# Mutating a minibinder against a Clp R domain

The target was a Clp R domain-containing protein from Actinomycetota, possibly represented here by a single domain. Its binding site combined helical surfaces with neighbouring loops and offered both hydrophobic and charged side chains.

Target sequence: MFERFTEGARQVVVLAQDEARKLCHHYIGTEHLLLGLLVEGRGPAAQVLDERGLRAADLRRRILLIVGGEGLDPEALATLGIDLDEVRRATESAFGPGALDSTGRKPPTGHIPFTPRAKKVLELSLREAQRLQHGSIGTGHILLGLIREGKGVAAKVLADVGCDLDGLRDDITRMIEPTTE

The starting binder had 63 residues and faced the site with two helices.

Starting sequence: QPSSYNKRWNEQLISLLLELLTKVAKAIAADDDDDDDADDELWDEAFDLFDEAWEEFDRFMNQ

The predicted pose of the binder on its target:
């Protein structure tokens, strides 16, 4: 019987919320949980994802292409390596002063809810820990929950980069399974 | 609208959510009830309680 989420797994959820705010999204989706796994950077999920060459900056760009951001938030653009002041200068040089002023939006500052699919990922994380008879819910179980949910934006991003989800599931399961000898 | 976000309170609320989800999972396992629809309602109720608690906290912090 598991007892609690590990500190790393809790940090993944905290970081997922932070990533959603930085992208100016008003919800926490499966894509933000995926980013949280990469940004947390220390647990078994991050190790398996890093071995496959997945990078948080690239995934942020792909997420924005799929779901978009609300306006031109300077912090989100800086996270993607885009200098808003330079874009503003070039655009205003070509089209006149004020050409970008109507596009800025601020990150959400209050409660942002989980999407139904992100809620399912957290539920499935617990079910995966139960299935494996593990004593805690770690970052690896969150990744297993993400794979098992299978239909959210996180799954789409992983498919778009050519990630073999069955192989990813096998790799993370091997990493978090105790060795039976 | 307040612009600042209290990181420590946010982390505490997330920890509370994760503890609630853990208690739901333990209660389902201990009850040995095979009603999957009732289990799904318990999961939904935990998230509803979390969302309500967070909205109450936001109202309190933004007074």

Every structure and effect described here was a model prediction, with no experimental test. Each variant was built on the best design so far, called the incumbent, and compared with it. All mutations were in the binder.

## 1. E11G

Binder Glu11, in the first helix, rested against target Val14. Bearing E11G, the binder was predicted to bind far less strongly, and the starting design remained the incumbent. No reliable bound arrangement emerged. Glycine removes the side chain and destabilizes helices, and either effect could have contributed.

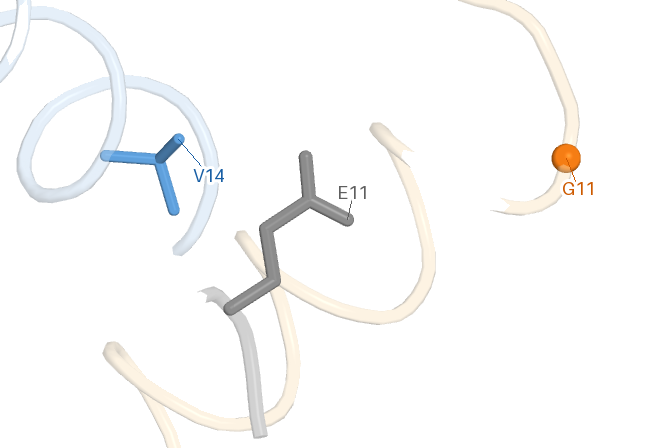
E11G laid onto the earlier design's pose beside target Val14, with the old side chain gray, the new residue orange and the target's residues blue. Here and below, any dashes link polar atoms that lie close in one sampled model; a bond that most other predictions lack is treated as absent in the text.

## 2. Y5L, L18T, L21V and W43F

In the binder's first helix, Tyr5 had no steady partner, Leu18 touched target Phe5, Arg10 and Val13, and Leu21 touched target Leu122. Second-helix Trp43 lay against target Glu123 and Leu126. Where these mutations were made, predicted affinity fell steeply. The complex could not be placed with confidence. Shrinking three interface residues probably cost hydrophobic packing, though no single mutation could be blamed.

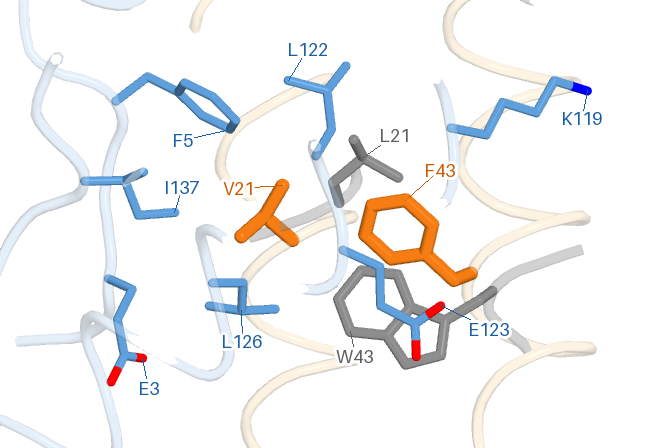
L21V and W43F, with target residues including Leu122, Glu123 and Leu126.

## 3. F47W

Binder Phe47, in the second helix, packed against target Lys119 and Leu122. Carrying F47W, the binder was expected to attach more firmly, and it became the incumbent. Tryptophan kept both contacts, reached target Phe114 and hydrogen-bonded to target Glu123. Its larger ring system and NH donor apparently suited this hydrophobic patch with an acidic edge.

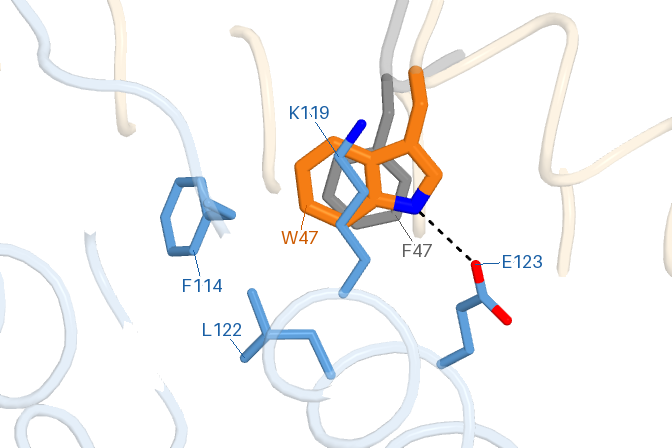
F47W with target Phe114, Lys119, Leu122 and Glu123.

## 4. A29N, D40K, W43M and W54Q

Binder Ala29 grazed target Gln130, and binder Asp40 formed a salt bridge with target Lys120. The binder's Trp43 touched target Glu123 and Leu126, and its Trp54 touched target His111. This variant was a much weaker predicted binder than the incumbent.

Asn29 and Lys40 found no steady partners, Met43 kept only Glu123, and Gln54 still met His111. Binder Leu21 also lost target Leu122. Removing two large aromatics and a salt bridge together plausibly loosened the interface.

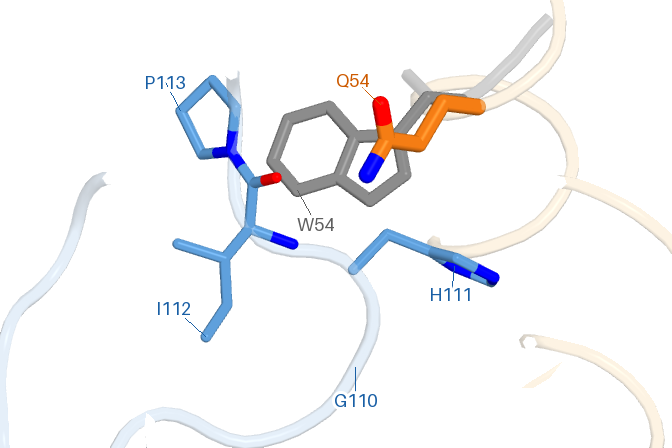
W54Q with target Gly110, His111, Ile112 and Pro113.

## 5. D36I

Binder Asp36, in the second helix, only brushed target Arg127. Checked in silico, D36I looked like a wash and was not kept. Isoleucine made no lasting contact, suggesting that this position contributed little.

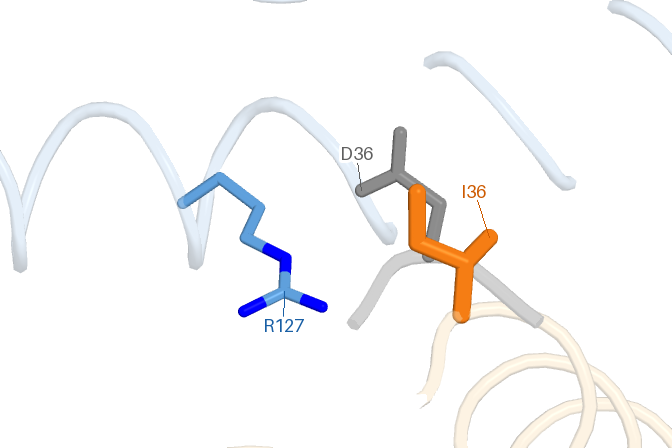
D36I with target Arg127.

## 6. E11K, L18A, A29V and D40N

The binder's Glu11 touched target Val14, and its Leu18 met target Phe5, Arg10 and Val13. Its Ala29 skimmed target Gln130, while its Asp40 paired with target Lys120. In comparison to the incumbent, this variant showed a large loss of predicted affinity.

No dependable pose remained. Truncating the leucine, reversing one charge and removing another were all possible causes that could not be separated.

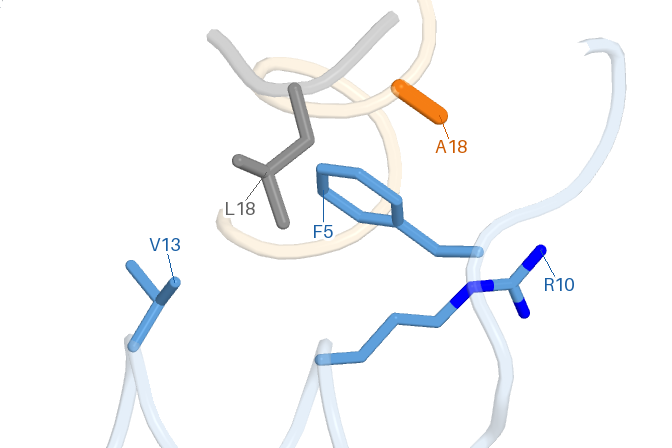
L18A with target Phe5, Arg10 and Val13.

## 7. D51G

Binder Asp51, in the second helix, formed a salt bridge with target Lys119. Bearing D51G, the binder bound much less strongly in the model. Its position on the target became uncertain. Losing the carboxylate probably removed a polar anchor, and glycine may also have weakened the helix.

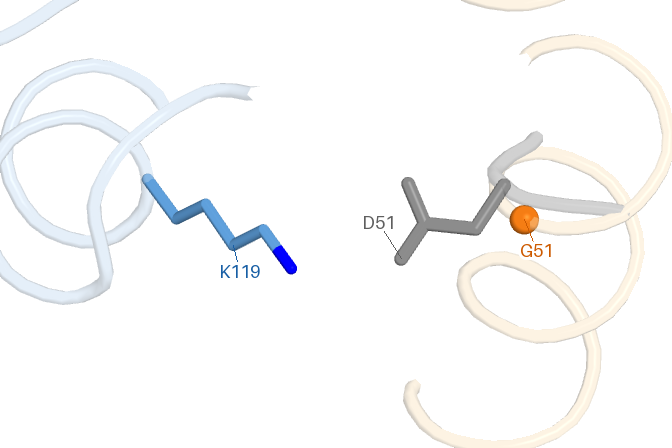
D51G laid onto the earlier design's pose, with target Lys119.

## 8. Q12A

Binder Gln12, in the first helix, had no regular contact with the target. Where Q12A was made, predicted affinity was essentially preserved, and the incumbent stayed. Alanine made no steady contact either, consistent with a position outside the interface.

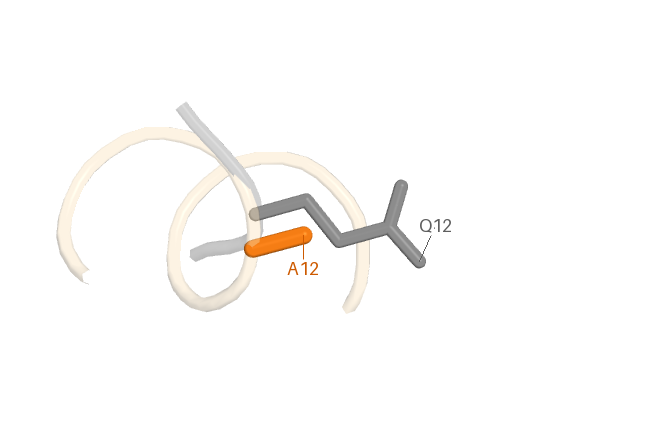
Q12A, with no target residue close enough to be drawn.

## 9. I14T

Binder Ile14, in the first helix, packed against target Val13 and Val14. Carrying I14T, the binder was expected to attach about as firmly, so the mutation was dropped. Threonine, also branched, kept both contacts and hydrogen-bonded to target Gln17. That bond may have offset its lower hydrophobicity.

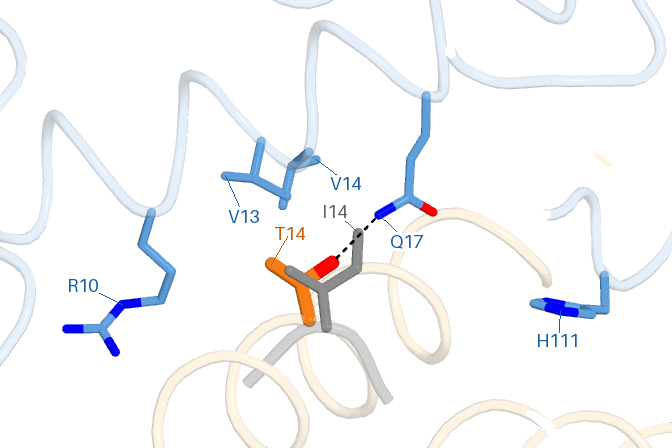
I14T with target residues including Val13, Val14 and Gln17.

## 10. K26F

Binder Lys26, in the first helix, lay against target Phe2 and Glu3. The K26F variant was little different from the incumbent in predicted binding and was set aside. Phenylalanine touched only Phe2, so an aromatic ring seemed to offer no advantage over lysine's long chain.

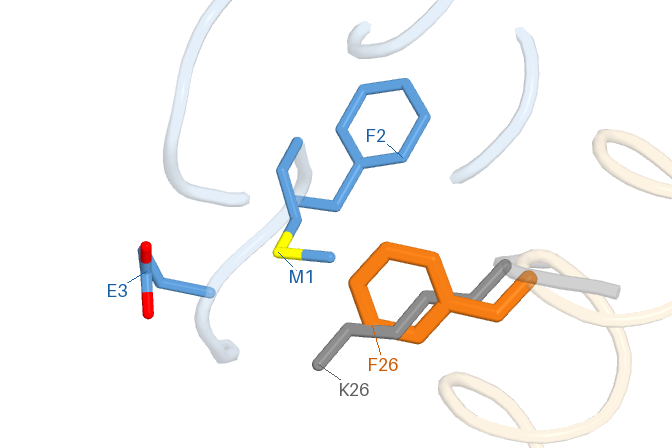
K26F with target Met1, Phe2 and Glu3.

## 11. N6L, I14A, D51E and F57M

Binder Asn6 and Phe57 had no steady partners. Binder Ile14 touched target Val13 and Val14, and binder Asp51 paired with target Lys119. Checked in silico, the combination looked like a downgrade.

Leu6 and Met57 remained unengaged, Ala14 kept only Val13, and Glu51 hydrogen-bonded to target His111 in place of the salt bridge. Thinner packing or the altered polar pairing could have been responsible.

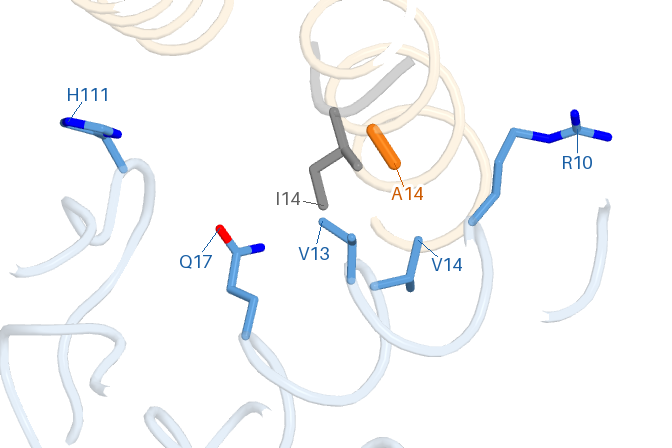
I14A with target residues including Val13 and Val14.

## 12. L18F

Binder Leu18 sat against target Phe5, Arg10 and Val13. In comparison to the incumbent, the binder carrying L18F showed a large loss of computed affinity.

Phenylalanine kept those partners, and binder Ile14 gained target Arg10. However, binder Glu11 lost target Val14 and binder Leu21 lost target Leu122. The bulky ring may have shifted the helix. Together with the grouped threonine and alanine mutations, this suggested a pocket fitted to leucine.

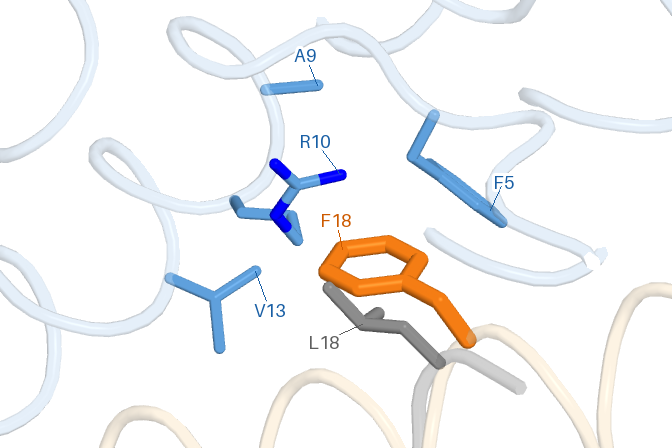
L18F with target Phe5, Ala9, Arg10 and Val13.

## 13. K26R

Binder Lys26 touched target Phe2 and Glu3. Bearing K26R, the binder was predicted to bind with roughly unchanged strength, and the incumbent stood. Arginine kept only Phe2, and binder Leu18 lost target Val13. As with phenylalanine, position 26 appeared tolerant of a large side chain that reached Phe2.

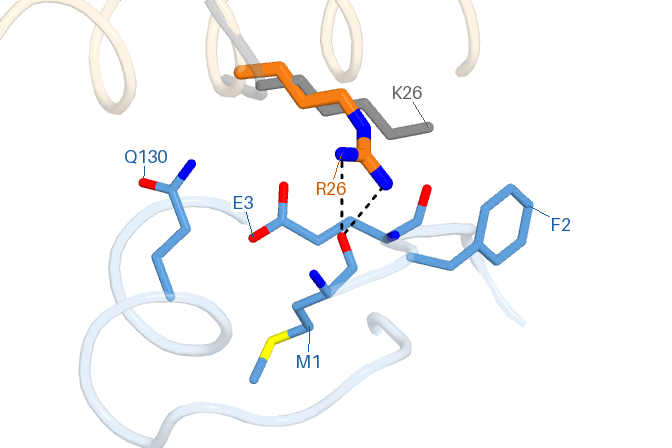
K26R with target Met1, Phe2, Glu3 and Gln130.

## 14. Q1E

Binder Gln1, in the N-terminal loop, had no steady partner. Where Q1E was made, modelled affinity held about level, and the mutation was not adopted. Glutamate also stayed unengaged, which probably made its charge unimportant.

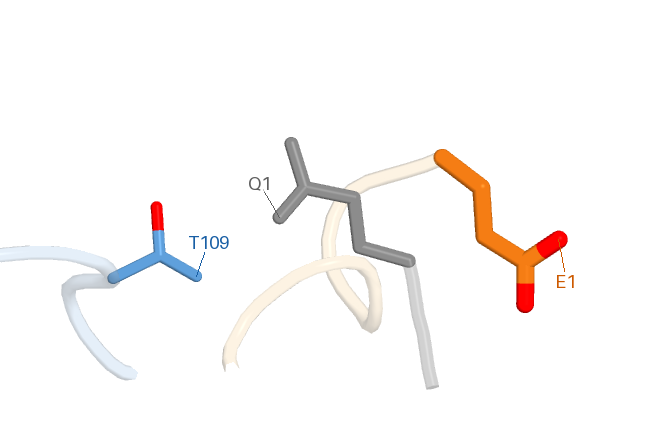
Q1E with target Thr109.

## 15. T22V

Binder Thr22, in the first helix, packed against target Phe2. Carrying T22V, the binder was expected to attach more firmly, and it became the incumbent, retaining F47W. Valine touched both target Phe2 and Phe5, while binder Lys26 gained a salt bridge with target Glu3. Replacing a hydroxyl with a methyl preserved the shape and likely suited the aromatic surroundings better.

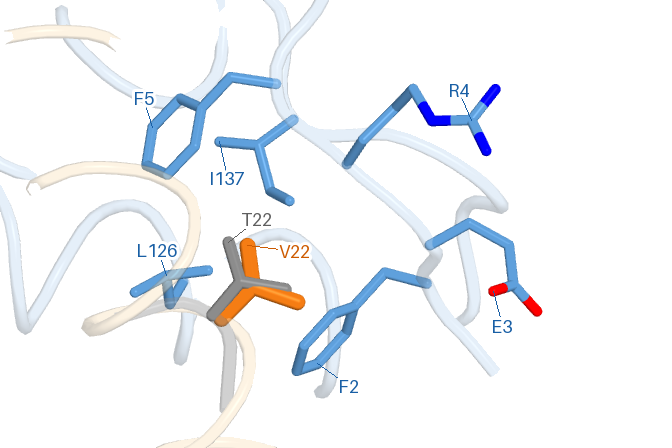
T22V with target residues including Phe2, Glu3 and Phe5.

## 16. N10R, D37Q, W43Y and F50Y

Binder Asn10 hydrogen-bonded to target Gln17, while binder Asp37 had no steady partner. The binder's Trp43 touched target Glu123 and Leu126, and its Phe50 touched target Phe114. This variant was a stronger predicted binder than the incumbent and replaced it.

Binder Arg10 packed against target Gln17 and Arg21, despite sharing the latter's charge. Gln37 stayed unengaged, Tyr43 kept both partners, and Tyr50 added target His111. Elsewhere, binder Asp40 approached the like-charged target Glu123, binder Trp54 lost target Gln17, and binder Asp58 lost packing against target Gly110 and His111. The new packing may have outweighed these costs, but no mutation could be credited alone.

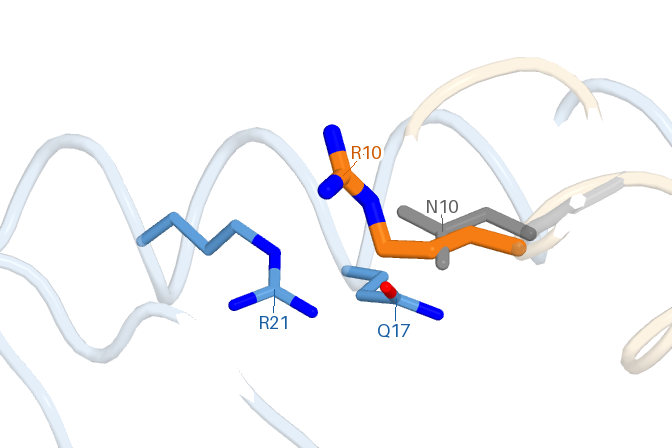
N10R with target Gln17 and Arg21.

## The resulting design

The best design carried N10R, T22V, D37Q, W43Y, F47W and F50Y. It was predicted to bind far better than the start, with a confidently modelled interface.

Final sequence: QPSSYNKRWREQLISLLLELLVKVAKAIAADDDDDDQADDELYDEAWDLYDEAWEEFDRFMNQ

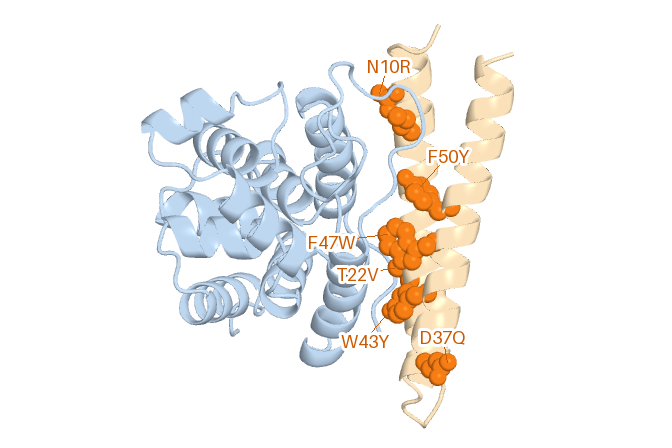
The final complex, with the target pale blue, the binder pale orange and side chains that differ from the start as orange spheres.

## What this target wants

Along the binder's first helix, the predictions favored hydrophobic side chains of fitting size: leucine at 18 against target Phe5, Arg10 and Val13, and valine at 22 against target Phe2 and Phe5. Binder Leu17 and Leu21 covered target Phe114 and Leu122, although neither was tested alone. Position 14 accepted isoleucine or threonine.

Along the second helix, they favored tryptophan at 47, combining packing with a hydrogen bond to target Glu123. Aromatics at 43, 50 and 54 accompanied it in the best design, covering target Leu126, Phe114 and His111. Aspartate remained the preferred residue at 51, near target Lys119 and His111.

The predictions argued against glycine at binder positions 11 or 51, phenylalanine at 18, and shrinking several interface residues together. The mutations tried at 1, 12, 26 and 36 made little predicted difference.